# Changes to a minibinder against the phosphatase NudJ

The target is the phosphatase NudJ from Xanthomonadaceae.

Target sequence: MSYREGRFWQPDVTVATVVVRDGKLLCVEERVAGQLVINQPAGHLEPDESLQEAAIREALEETGWNVRLTGFVGAYQWKAPLNPDGSGGRHYLRFAFCGEVLGFDDQRKLDEGIVRAVWWTPAELQSESARHRSPLVWQVVADFLAGRQQPLELAQQIA

Starting binder sequence: SELEAFKKAIESIEFKTSGQEVVAIVAIEIAKEKGVEEALKFIKNLSRELYEKALEKFKELMQ

Predicted structure:
Amino acid sequence: MSYREGRFWQPDVTVATVVVRDGKLLCVEERVAGQLVINQPAGHLEPDESLQEAAIREALEETGWNVRLTGFVGAYQWKAPLNPDGSGGRHYLRFAFCGEVLGFDDQRKLDEGIVRAVWWTPAELQSESARHRSPLVWQVVADFLAGRQQPLELAQQIA
Amino acid sequence: SELEAFKKAIESIEFKTSGQEVVAIVAIEIAKEKGVEEALKFIKNLSRELYEKALEKFKELMQ
């Protein structure tokens, strides 16, 4: 039983990685509530892992690509709108990294709900804005493309 | 030509991050397919710093 379990409000802590190769960005197409949406490789922080470990794990699980992180893009907050039935409204705290591929694991089955991983140019991703899972999808890419690539130590785990 | 001057302008820029390198790669492809004006618009929408550097060098090479 956690000392602080249920005692304080907590956001949905997530990670995401802008993975680049030859002018293209690794994107994930997934089915959420019947809709095909587009995101970076991304997901929730799990117990007993660092933000950097989570980013690498999510990239592998969602795309089959092993990645090396090359920098920290930033921390972002976004509150999703409520659904008509009053559900939803999650408050995301997202830590975004950038990285490059090390190799593809062709033996891995992708996570449930993942339709495919695809390499798109920034223009292709931008043209699909109506299908972005959230405004974070483009904001993170835009900041990265503008030159935000900070040392990984800004998002470090203290042993 | 206009395209060659643009390519030289882009190639003369020293990129500090991998994101800037992506922008450069894509901008050259846009210039080939849709012209230099569209490539400059693409850069401007993503990075004011790169846009100003590219435009300055491009204008210099077109003189």

Every structure and outcome here reflects how a structure prediction model sees the interface, and none is a laboratory measurement.

## Binder helices 2 and 3

Step 1 makes the change L46N in binder helix 3, which is predicted to be strongly helpful. The leucine rests against target W138 and L145. The asparagine gives up W138 but keeps L145, and its backbone forms a hydrogen bond with the backbone of target A146. Because that bond joins the main chains, the side chain probably acts indirectly, perhaps by letting this part of the binder settle closer to the target. The N46 design becomes the incumbent, the best so far and the basis for further changes.

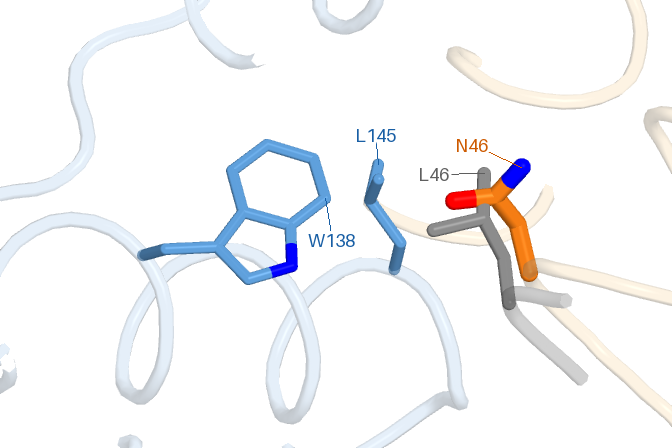
L46N beside target W138 and L145, with the old side chain in gray, the new one in orange and target residues in blue. In every panel, a dashed line is a polar contact in that particular model; some don't hold up in repeat predictions, and the text doesn't count them.

In step 2, I25A in binder helix 2 is predicted to be very harmful. The isoleucine lies against target loop residues D22 and G23, whereas alanine keeps no stable contact. The binder also shifts, and its N46 loses the backbone bond to target A146. The bulk at position 25 may therefore help to hold the whole binder in place. I25 stays.

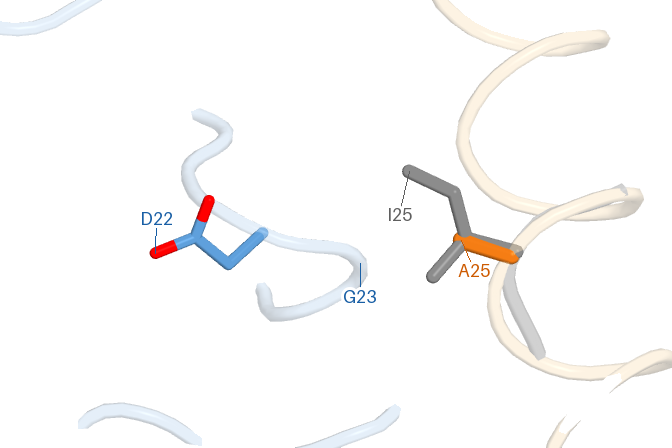
I25A with target D22 and G23.

Step 3 tries G19A, also in helix 2, and the predicted effect is severely harmful. The glycine only grazes target F144, L145 and Q149, and with alanine the binder can no longer be placed reliably. A likely reason is that the helix passes too close to the target to accommodate even a methyl group. The incumbent keeps G19.

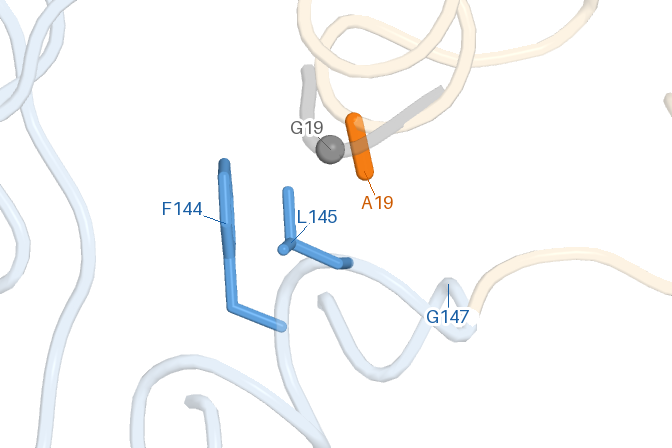
G19A with target F144, L145 and G147.

I25M, in step 4, is predicted to be harmful and is not kept. Methionine touches target D22 and G23 just as isoleucine does, so the contacts do not explain the difference. Its flexible chain may fit the loop less snugly than a compact, branched one.

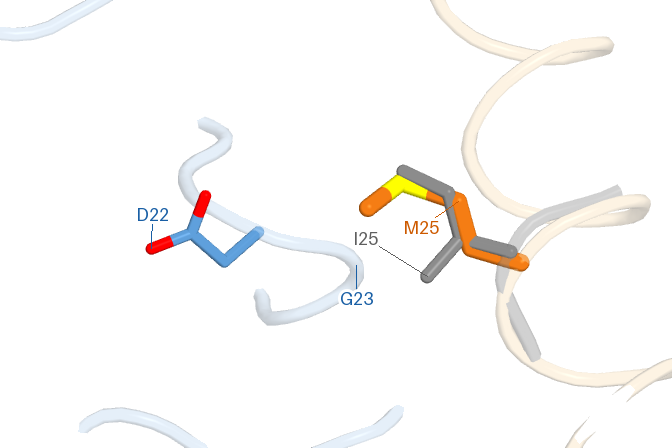
I25M beside target D22 and G23.

Step 5 combines N46W with S47Y, in the loop after binder helix 3, and the pair is predicted to be very harmful. In the incumbent, N46 touches target L145 and bonds to the A146 backbone, while S47 brushes the same residues. The variant has no dependable binding position. The large aromatic rings may crowd this close approach, although the damage cannot be assigned to either alone. Both changes are discarded.

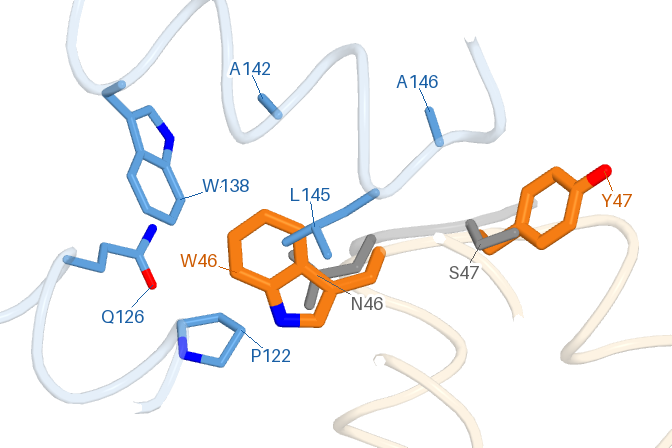
N46W and S47Y with target P122, Q126, W138, A142, L145 and A146.

## Along helix 2, from target G23 to Q149

Step 6 pairs T17Y, in the loop before binder helix 2, with V26H within that helix, a combination predicted to be harmful. Tyrosine retains the threonine's contacts with target G147 and Q149. Where valine simply touches target G23, histidine hydrogen-bonds to its backbone and reaches target T121 and P122. Meanwhile, binder I25 loses target D22. That loss may offset the new contacts, but the effects of the changes cannot be separated, and the incumbent stands.

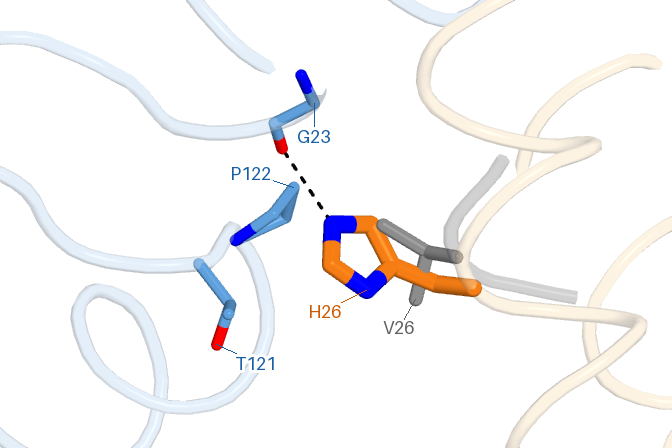
V26H with target G23, T121 and P122.

The prediction for I25Q in step 7 is harmful. Glutamine stays against target G23 and adds a hydrogen bond to its backbone, but lacks the isoleucine's contact with D22. As in step 6, a bond to G23 appears to be a poor exchange for nonpolar coverage of this loop. I25 is retained.

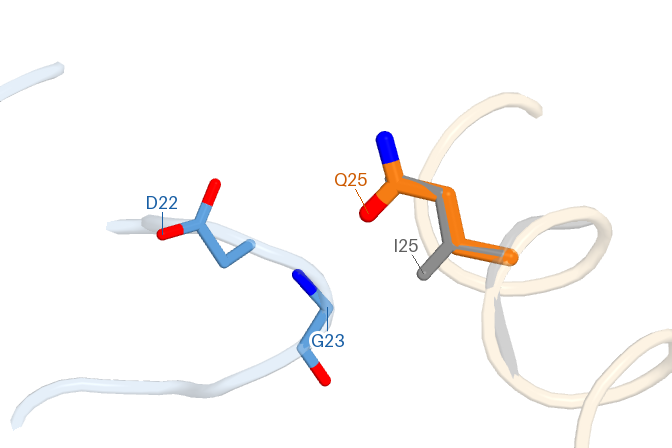
I25Q next to target D22 and G23.

Step 8 introduces S18Q in binder helix 2 and K53L in helix 4, which together are predicted to be helpful. The serine touches target F144 and hydrogen-bonds to target Q149 through both backbone and side chain. Glutamine keeps F144 and the backbone bond, and trades the side-chain bond for bonds to target T70 and the G99 backbone. It also lies against target V20 and T70.

Glutamine's length and its amide, which can both donate and accept hydrogen bonds, plausibly suit these target strands. Binder position 53 has no lasting target contact before or after, so S18Q offers the more visible explanation, but the step does not isolate it. Both changes enter the incumbent.

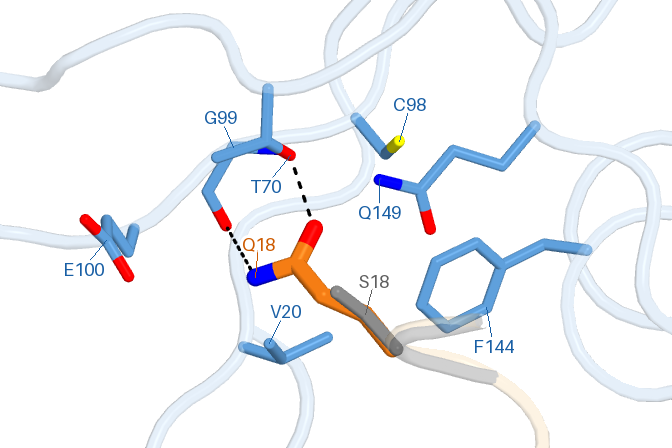
S18Q among target V20, T70, C98, G99, E100, F144 and Q149.

In step 9, the change I25Y is predicted to be harmful. Tyrosine meets target D22 and G23 as isoleucine does, leaving no explanation in the contacts themselves. The larger ring finds no additional partner, and the incumbent keeps isoleucine.

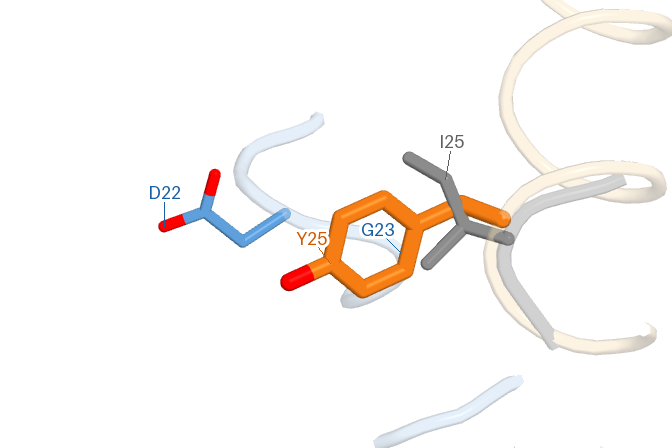
I25Y with target D22 and G23.

Step 10 makes Q18H, with a strongly harmful predicted effect. Histidine still touches target T70 and F144 and keeps the backbone bond to Q149. It loses the glutamine's contact with target V20 and the hydrogen bonds to T70 and G99. Although polar, the rigid ring probably cannot put its bonding atoms where the amide does. Q18 remains.

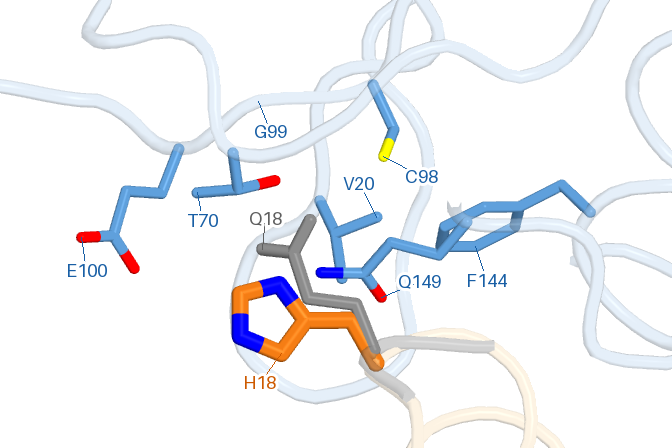
Q18H with target V20, T70, G99, F144 and Q149 among the surrounding residues.

## Around the target helix bearing F144, L145 and A146

N46M, in binder helix 3, is predicted to be harmful in step 11. Methionine reaches target W138 but gives up the asparagine's contact with L145 and the backbone bond to A146. The starting leucine also touches W138 and lacks that bond, which suggests that a hydrophobic side chain here favors a less useful arrangement. N46 is kept.

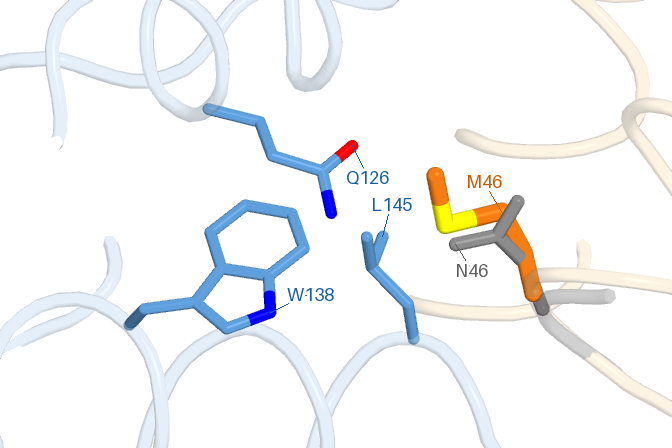
N46M with target Q126, W138 and L145.

Step 12 brings Q18E and V23I into helix 2, and the result is predicted to be very harmful. The incumbent's Q18 bonds to target T70 and G99, and its V23 rests on target L145, but the variant cannot be docked with confidence. Glutamate loses the amide's hydrogen-bond donor and puts a negative charge near target E100, while isoleucine adds bulk against L145. Either could be responsible, and neither is carried forward.

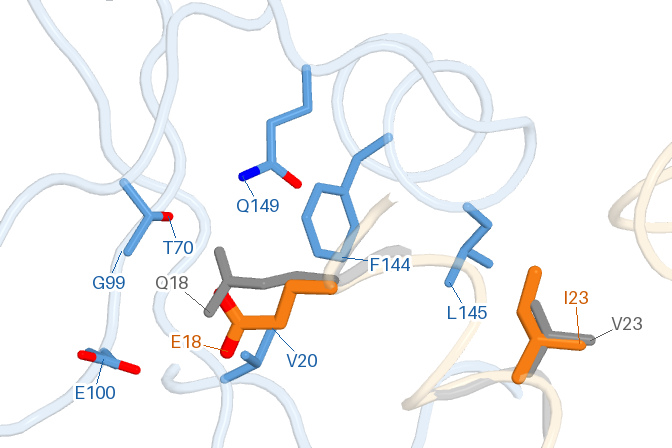
Q18E and V23I, laid onto the incumbent's pose, with target V20, T70, G99, E100, F144, L145 and Q149.

For V22Q in step 13, the prediction is severely harmful. This helix 2 valine sits in a largely nonpolar hollow formed by target V20, G23, P122, F144 and L145. With glutamine, no convincing complex emerges. A longer, polar side chain probably fits poorly here, and burying its amide without good partners would be costly. V22 stays.

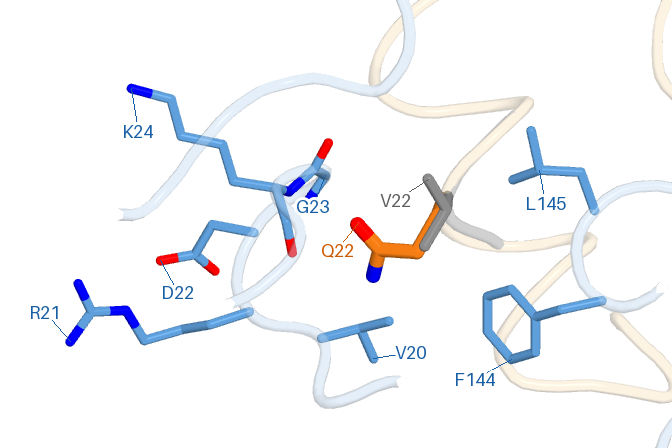
V22Q, overlaid on the incumbent's pose, with target V20, R21, D22, G23, K24, F144 and L145.

Step 14 places S47I in the loop after helix 3 and is predicted to be harmful. Serine only skims target L145 and A146, whereas isoleucine makes firmer contact with A146. However, neighboring binder N46 loses its backbone bond to that residue. Branching close to the main chain may prevent the loop from taking the shape this bond needs. The change is dropped.

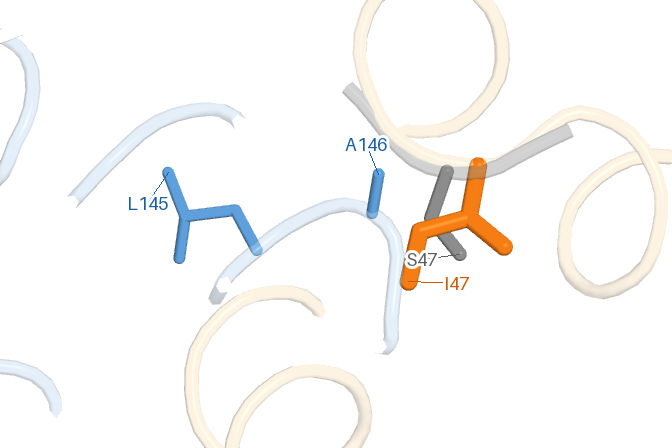
S47I beside target L145 and A146.

## The target strands and the binder loop after helix 3

In step 15, Q18I is predicted to be very harmful. Isoleucine contacts target T70, E100 and F144 and preserves the backbone bond to Q149. It loses target V20, and its hydrocarbon side chain cannot reproduce the glutamine's bonds to T70 and G99. Together with Q18H, this suggests that the site rewards well-placed hydrogen bonding more than simple filling. The incumbent is unchanged.

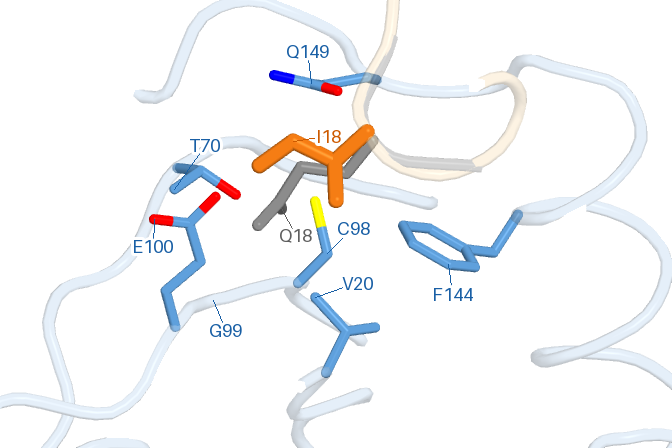
Q18I among target V20, T70, C98, G99, E100, F144 and Q149.

Q18H and I25S are made together in step 16, with a predicted outcome that is strongly harmful. They replace the helix 2 side chains that engage the target strands and the target loop at D22 and G23, and the binder's placement becomes uncertain. Q18H is already damaging alone, and the result for I25A suggests that serine is too short, though its share is unknown. Neither is adopted.

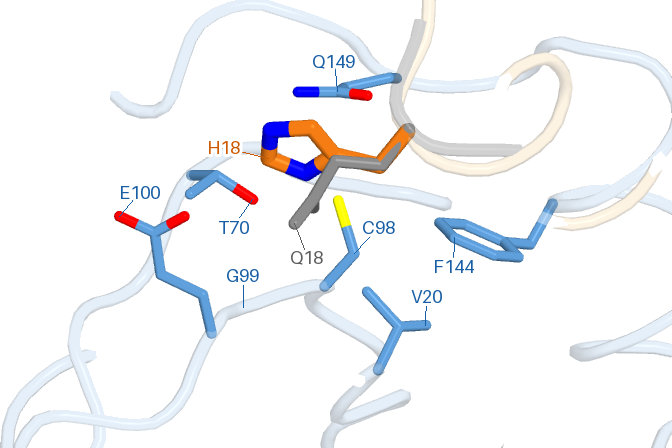
Q18H, superimposed on the incumbent's pose, with target residues including V20, T70, G99, F144 and Q149.

Step 17 tests S47V in the binder loop, a change predicted to be very harmful. Like isoleucine, valine turns the serine's glancing contact into a closer one with target A146, while binder N46 loses its backbone bond. The shared pattern points to branching at the beta carbon, but the contacts do not show why valine fares worse. The incumbent stands.

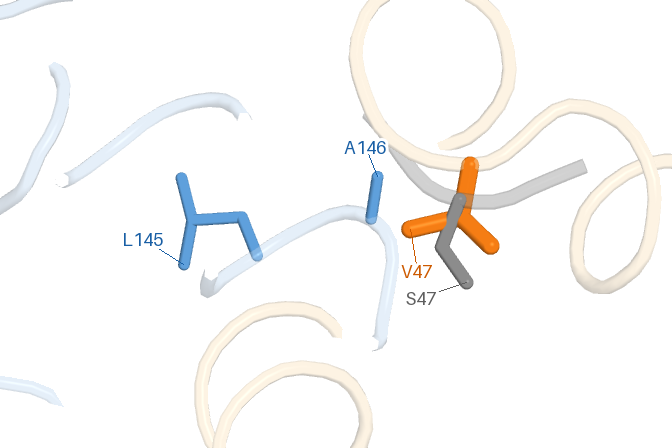
S47V with target L145 and A146.

S47N, in step 18, is predicted to be helpful. Asparagine also makes closer contact with target A146 than serine does, but it adds a hydrogen bond to the target L145 backbone, and the bond from binder N46 survives. A short polar side chain without beta branching apparently reaches the end of the target helix without disturbing its neighbor. N47 joins the incumbent.

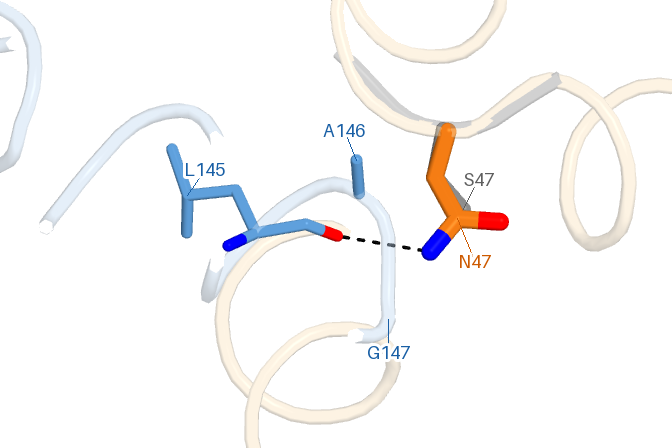
S47N with target L145, A146 and G147.

## The whole interface

The best design overall carries S18Q, L46N, S47N and K53L. It is predicted to be far better than the starting binder, and its interface is modelled with confidence.

Final binder sequence: SELEAFKKAIESIEFKTQGQEVVAIVAIEIAKEKGVEEALKFIKNNNRELYELALEKFKELMQ

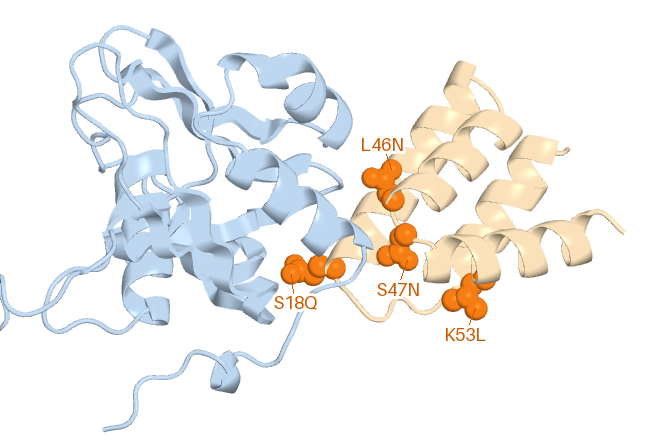
The whole final complex, with the target in pale blue, the binder in pale orange and side chains that differ from the start as orange spheres.

The predictions favor a binder whose helix 2 fits closely against the target. A compact nonpolar V22 fills the hollow beside target F144 and L145, with binder V23 also resting on L145 and G19 apparently leaving room for the approach. Binder I25 covers target D22 and G23 and outperforms alanine, methionine, glutamine and tyrosine. Binder T17 lies against target G147 and Q149, and position 18 favors a long, neutral amide over histidine or isoleucine. In the final model, Q18 bonds to target T70 and, through its backbone, to Q149. Its earlier bond to target G99 is absent there and is therefore less certain.

At binder positions 46 and 47, the predictions favor asparagines, which allow hydrogen bonding to the target backbone at A146 and L145. They disfavor leucine or methionine at 46, beta-branched residues at 47 and large aromatics at both together. They also argue against adding bulk at 19, placing a long polar side chain at 22, or gaining a new contact at the expense of the backbone bond to target A146.